The target is the protein with UniProt accession A7TQS6. Its binding site spans helices, strands and loops, with a hydrophobic patch bordered by many acidic side chains and a few lysines.

Target sequence: MNEDGSVCNKILIAFQDNDQIANLKESVLGEVFRLDKANTNHDENIIKGLTWSTKYYEVRYDLYVDTFDDFEEWCKDLISSEYDDLREVLSGIIVIDSYTMEKDKIDQNKLLGQLGSVLQDKFFVFMNTNKDISQDVIDELNDDNSMQLTSDSGNSVEIINYHNVSNLKLNQYNEKIGFERVREIIDTCEWSGGHRVQTVEAKADSTDVDLESVFNRLKEARLKYLEIEDEDEREQFALEISNEFAEFLQ

Starting design, a 100-residue minibinder: MSTEELMEELQRLYEEAMSTDDPEKFRELLERMLELAQEAMEQVPEGLSEEERERYRRAMERLIKFIQRAIDAVDNGDLKRARRLLMWIEILMDLYHRLF

Modelled complex:
Amino acid sequence: MNEDGSVCNKILIAFQDNDQIANLKESVLGEVFRLDKANTNHDENIIKGLTWSTKYYEVRYDLYVDTFDDFEEWCKDLISSEYDDLREVLSGIIVIDSYTMEKDKIDQNKLLGQLGSVLQDKFFVFMNTNKDISQDVIDELNDDNSMQLTSDSGNSVEIINYHNVSNLKLNQYNEKIGFERVREIIDTCEWSGGHRVQTVEAKADSTDVDLESVFNRLKEARLKYLEIEDEDEREQFALEISNEFAEFLQ
Amino acid sequence: MSTEELMEELQRLYEEAMSTDDPEKFRELLERMLELAQEAMEQVPEGLSEEERERYRRAMERLIKFIQRAIDAVDNGDLKRARRLLMWIEILMDLYHRLF
């Protein structure tokens, strides 16, 4: 492994500390990160040297597993300027907690918006464990959150139900849900140091997008992004690239 | 001690702190980490631009603050919180490994 390029990709996953946390860790780490119980001590806070693999590329990353008692206190820490350097090194954040719809919900949803506003090119997922919130409500929340992200270069939270009560694979808009949606978000996030995966079948498949061109485009986009001095132009460039690659990876 | 040697020693102390169950030993390791971080703050690496030098100082101040919070948590009997703060300390140390 080339440590000269060092593993700089980091994902933070954080669980609310409750009596189901062991089951939630086993399920989420297994389904999203393919970390089975036999090969992984799920009590570890830091799991280094993992590989994220797709049909098109592989990257190395470290997984940081946090727990918290109070989402508000945890979230305010991450928003604060003391955590600027920590946020900058993350590829994204996954939070597992119960989403609250009423009464004190303004504080939770406001905090999600605030954290998203400081996570520029980082993915932000809230995995909701509250069984009483239907997929249609989740879809409306995500639409509202996305529409409120206008002039800032932040990223909106995507709320994803942990429980699939209706046993469906797609929502009303034909979009992936559940663990498959989480994996799709990670598949398309802004990684560093990605390596294109070549297989005999991929080389022979004429229906695939030109994978080498896609990875070269990604590398060129990253270099150009770093060279752009004007922040407005940089943000517009990042949005164009994100949309371009989302189209290729669906 | 050079900055690189200080960061390497910080990493060794961190790993020992993660592996011990003895609260008194754990606190001693955190105090040694604090001393090294304070020393590293005073020994700014050569060859840094003024911007990089200021970023280094802010980073070391943050590392020191997190270590102090972990020591305070141990003193308050909250070892669970102290160990969670170690995760943030590790991220900062890993970042500095890449920068300096």

The binder begins by engaging the target through helices 3 and 4. Its F66, M87, W88, I91 and L92 cover a surface that includes the target's I46, Y64, Y83 and L86, with salt bridges around the edge. Each candidate mutates the incumbent, the best design so far, and is compared with it. All structures and binding changes here come from computation, not from laboratory measurement.

## Candidate 1: R55E and I91L

R55E and I91L are predicted to render the binder more potent at binding the target. On helix 4, isoleucine 91 rests against the target's Y64 and L86. Leucine keeps those contacts and also reaches K10 and V89, perhaps because branching farther from the backbone suits this patch.

Binder position 55, on helix 3, makes no lasting target contact before or after. That makes I91L the easier mutation to explain, although their effects are not separated. Both carry forward.

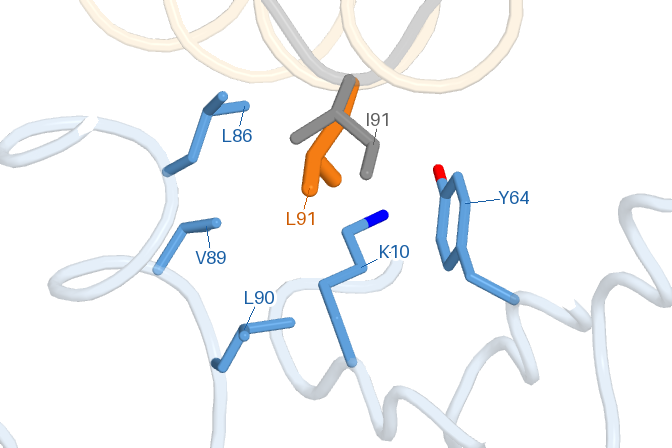
I91L among target residues K10, Y64, L86 and V89, with the old side chain in gray, the new one in orange and the target's residues in blue. Here and below, any dashes link polar atoms that lie close in one sampled model; some don't hold up in repeat predictions, and the text doesn't count them.

## Candidate 2: L91W and L95F

The modelled complex with the binder bearing L91W and L95F is much looser than with the incumbent. Tryptophan 91 retains leucine's neighbors and adds the target's L12 and L90. One turn along helix 4, phenylalanine 95 settles against the target's V89, which leucine only grazed.

More contact need not mean a better fit: these rings may be too bulky for the helix to sit comfortably. Neither is kept.

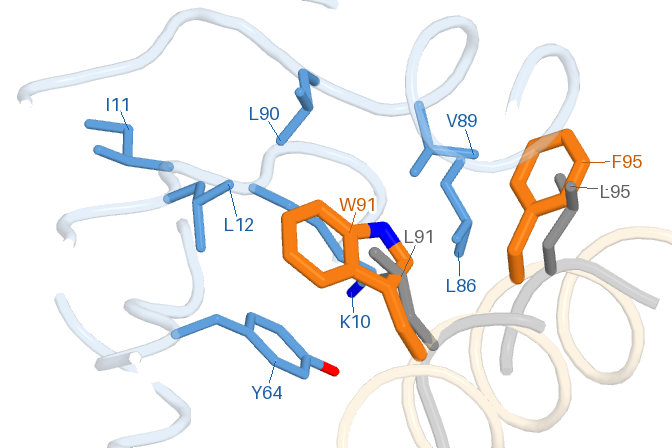
L91W and L95F beside target residues K10, L12, Y64, L86, V89 and L90.

## Candidate 3: M18R, Q43L and L95I

With M18R, Q43L and L95I, predicted binding goes up. Where leucine 95 only skimmed the target's D85 and V89, isoleucine nestles against L86 and V89, plausibly improving the hydrophobic fit. On helix 1, position 18 trades contact with the target's N45 for a light brush with E44, while binder loop position 43 stays out of the interface.

Elsewhere, the binder's D94 gains a salt bridge to the target's K48, and the binder's R98 no longer sits near the like-charged target K10. The credit cannot be divided, and all three mutations join the incumbent.

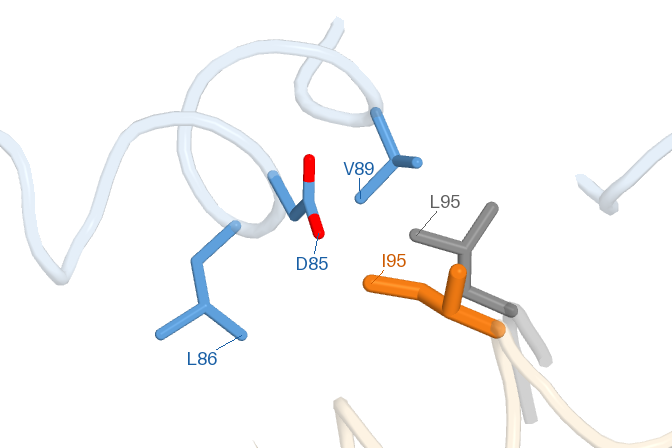
L95I with target residues D85, L86 and V89.

## Candidate 4: Y56F, K80R and H97E

Y56F, K80R and H97E are predicted to leave the binder about as potent as before. On helix 4, lysine 80 forms salt bridges with the target's D17 and D69, whereas arginine holds only D17. Position 97 gives up its contact with the target's M1, and position 56, on helix 3, has no stable partner either way.

New contacts from the binder's R62 and R69 to the target's E82 may offset the losses. The incumbent stays.

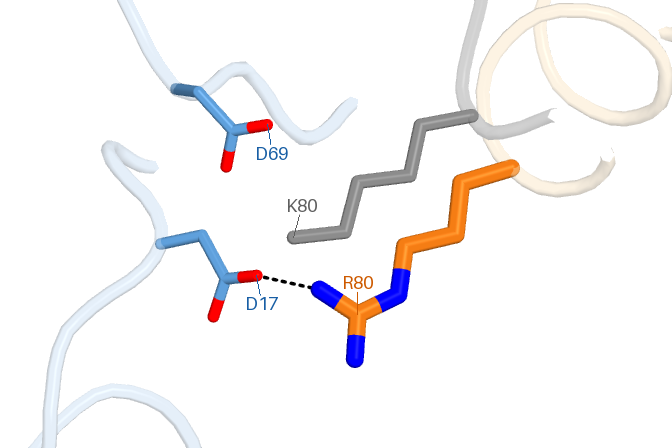
K80R with target residues D17 and D69.

## Candidate 5: K80R

With K80R alone, the complex is expected to be looser than with the incumbent. Arginine preserves the salt bridges to the target's D17 and D69 and also leans on D17, so its own contacts do not explain the decline.

One possible cause is next door, where the binder's R81 loses its bridges to the target's E73 and D77, though other bridges form elsewhere. The mutation is dropped.

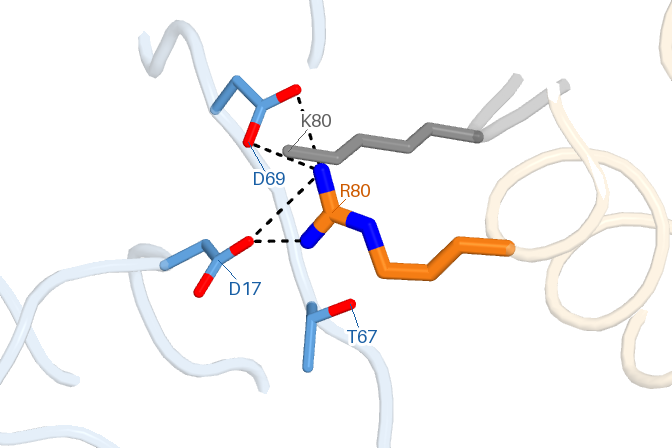
K80R beside target residues D17, T67 and D69.

## Candidate 6: R18Y and K80R

For R18Y with K80R, computed binding goes down. Tyrosine 18 replaces a glancing contact at the target's E44 with a hydrogen bond to the backbone of N45, and arginine 80 keeps lysine's acidic partners.

The cost may lie elsewhere: packing is lost between binder E90 and target Y64, and between binder L91 and target V89. The binder's R81 also releases the target's E73. Neither mutation is adopted here.

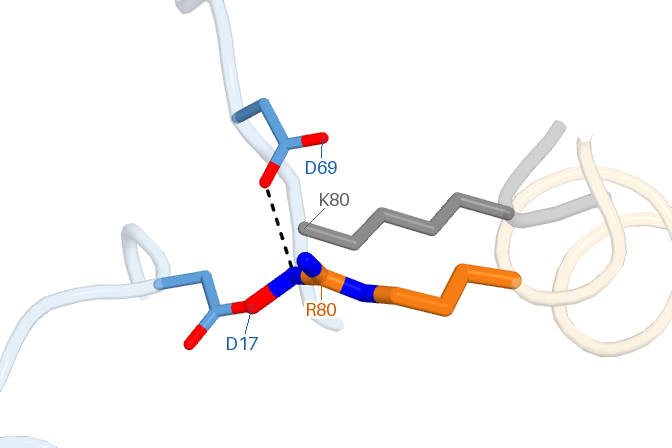
K80R near target residues D17 and D69.

## Candidate 7: R81H

R81H renders the binder neither clearly more nor less potent in the prediction. Arginine 81, on helix 4, pairs with the target's E73 and D77, while histidine finds no regular partner. The binder's K80 loses its salt bridges too, but its R62 and R84 gain bridges to the target's D84 and D66, respectively.

These peripheral charge pairs seem able to substitute for one another, which cautions against blaming candidate 5 on R81 alone. The incumbent is unchanged.

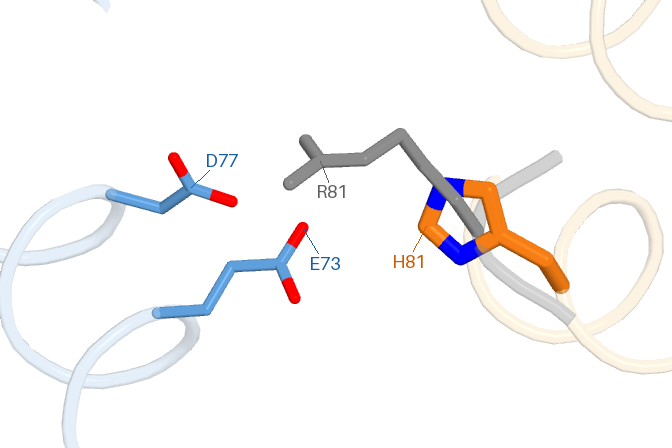
R81H with target residues E73 and D77.

## Candidate 8: L48E and D94E

The complex with the binder bearing L48E and D94E is predicted to be tighter than with the incumbent. At position 94 on helix 4, either acid bridges to the target's K10 and K48 and lies near the like-charged D62. Glutamate, longer by one methylene, also contacts the target's V7, and its reach may ease the pairing with the lysines.

The binder's own position 48 lies in a loop with no persistent target contact, but a contribution from it cannot be excluded. Both mutations carry forward.

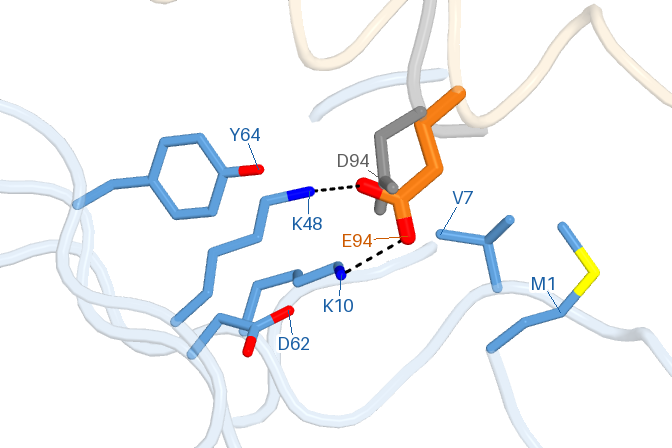
D94E among target residues V7, K10, K48 and D62.

## Candidate 9: K80R

When K80R is made in this new incumbent, predicted binding stays put. Lysine here bridges only to the target's D17. Arginine adds a bridge to D69 and lies against D17 and T67.

The extra contacts bring no evident benefit, possibly because pairing charges means giving up favorable interactions with water. Lysine remains.

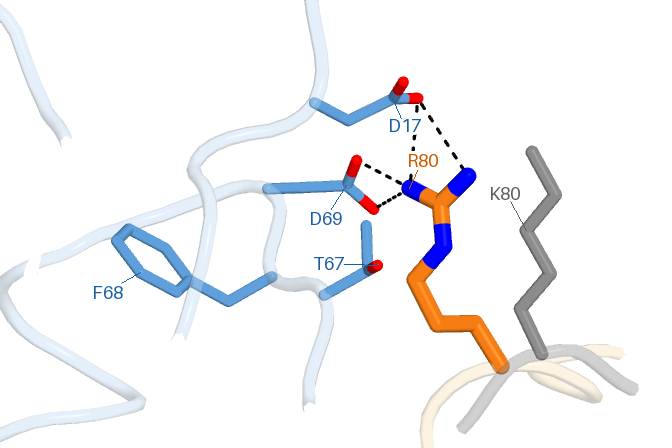
K80R with target residues D17, T67, F68 and D69.

## Candidate 10: M87W

M87W is expected to make the binder less potent. Methionine 87, on helix 4, fits among the target's N45, I46, Y64 and D66. Tryptophan loses Y64, and the binder's nearby E90 comes away from the target's I46.

A flexible side chain probably follows this surface better than a broad, rigid ring does. The incumbent keeps methionine.

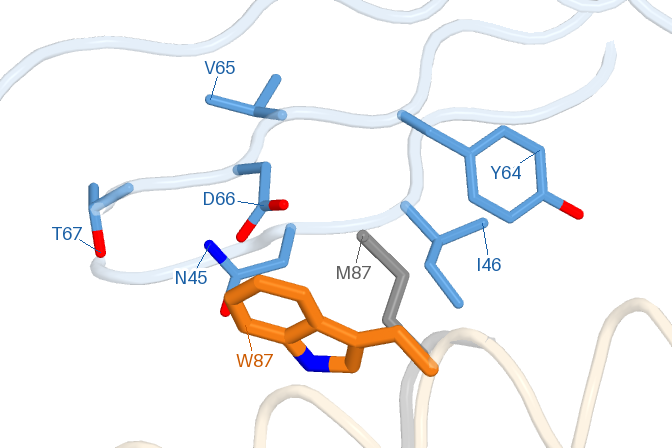
M87W among target residues N45, I46, Y64 and D66.

## Candidate 11: P45E and K80R

The modelled complex bearing P45E and K80R is about as tight as the incumbent's. Binder loop position 45 does not engage the target as either residue. Arginine 80 again adds a salt bridge to the target's D69, along with packing around D17, T67 and D69.

Meanwhile, the target's E82 swaps a bridge with the binder's R69 for one with R62. This looks like another reshuffling of charges without net gain, and neither mutation is retained.

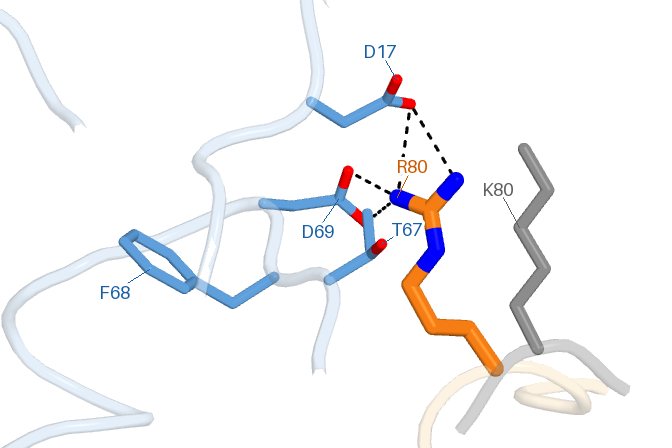
K80R beside target residues D17, T67, F68 and D69.

## Candidate 12: M7L, R18Y and H97A

With M7L, R18Y and H97A, predicted binding edges up slightly. Arginine 18 forms a salt bridge with the target's E44 in the incumbent. Tyrosine instead lies against E44 and hydrogen-bonds to both it and the backbone of N45. Binder positions 7, on helix 1, and 97, on helix 4, have no sustained target contact before or after.

Tyrosine may suit this target loop, but it also appeared in the weaker candidate 6, so any benefit could depend on context. All three mutations carry forward.

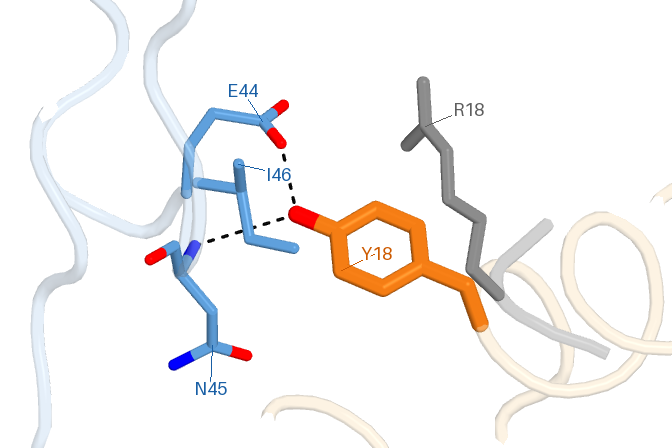
R18Y with target residues E44, N45 and I46.

## Candidate 13: Y14F, Y18N and E90V

Y14F, Y18N and E90V are computed to render the binder less potent. On helix 4, valine 90 still touches the target's I46 but cannot reproduce glutamate's salt bridge to K48 or hydrogen bond to Y64. The shorter asparagine 18 loses tyrosine's hydrogen bonds and scarcely reaches the target's N45. Position 14, on helix 1, only brushes the target's I46 either way.

Lost polar contacts at 90, 18 or both are the likely cause. The incumbent stands.

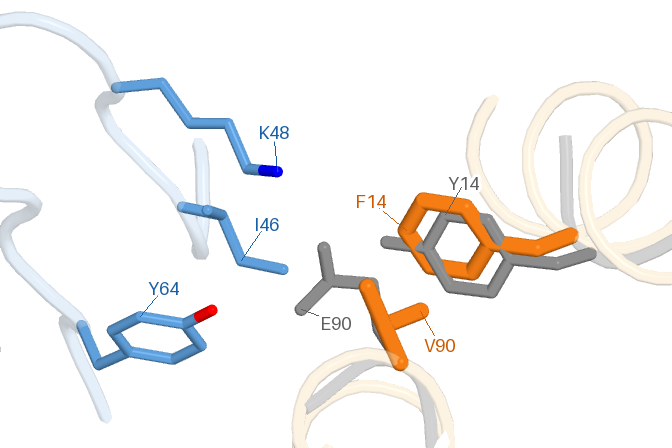
E90V and Y14F with target residues I46, K48 and Y64.

## Candidate 14: R62K, L91R and E94D

The complex with the binder bearing R62K, L91R and E94D is predicted to be looser than with the incumbent. Arginine 91 abandons the target's K10, L86 and V89 for a salt bridge to D66 and hydrogen bonds to N45 and the V65 backbone. The binder shifts on the target, its F66 leaves target L86, and its Y18 loses its hydrogen bonds.

Lysine 62, on helix 3, keeps the bridge to the target's D85 but no longer packs against E82. Aspartate 94 keeps its lysine partners and trades the target's V7 for I46 and Y64. Placing a charge in the hydrophobic patch is a plausible culprit, though it is not tested alone. None of the three is kept.

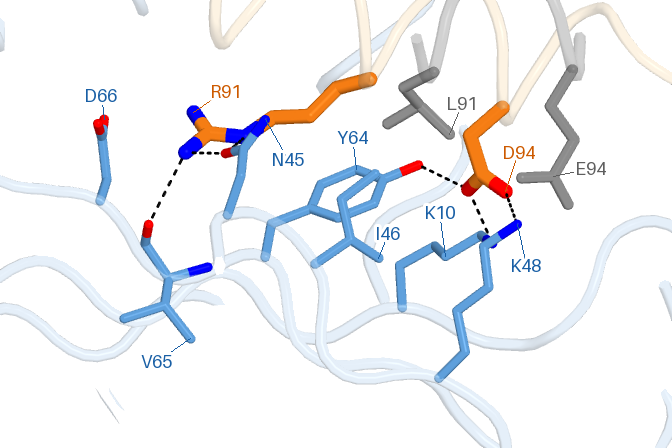
L91R and E94D among target residues K10, N45, I46, K48, Y64, V65 and D66.

## What this target wants

The best design overall is candidate 12, predicted to bind far better than the start, with a confidently modelled interface. Relative to the start, it carries M7L, M18Y, Q43L, L48E, R55E, I91L, D94E, L95I and H97A.

Final sequence: MSTEELLEELQRLYEEAYSTDDPEKFRELLERMLELAQEAMELVPEGESEEEREEYRRAMERLIKFIQRAIDAVDNGDLKRARRLLMWIELLMEIYARLF

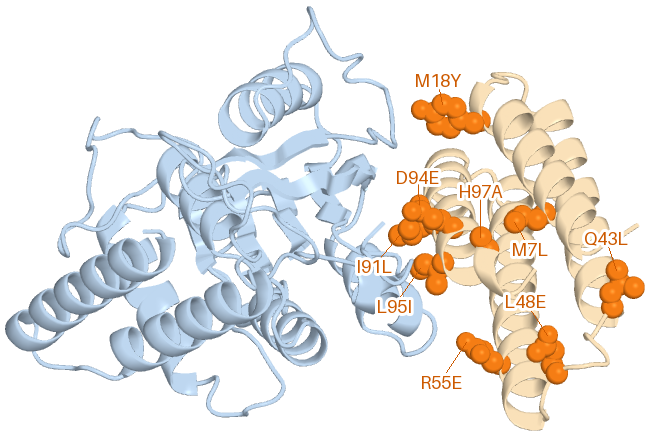
The whole final complex, with the target in pale blue, the binder in pale orange and side chains that differ from the start as orange spheres.

The predictions favor a hydrophobic face on helix 4, supported by the binder's F66, over the target's Y64, Y83, L86 and V89. Around the binder's unchanged W88 and L92, they prefer medium-sized side chains: methionine at 87, leucine at 91 and isoleucine at 95.

Beside that face, the favored designs have glutamates at binder positions 90 and 94 to meet the target's lysines and, more tentatively, tyrosine at 18 against the target's E44 and N45. Basic binder residues at 62, 65, 69, 80, 81 and 84 face the acidic rim, where individual salt bridges appear exchangeable and arginine at 80 offers no predicted advantage over lysine.

The predictions argue against tryptophan at 87. On the evidence of combined mutations, they also discourage bulky aromatics at 91 and 95, a positive charge at 91, and removing the polar contacts at 18 and 90.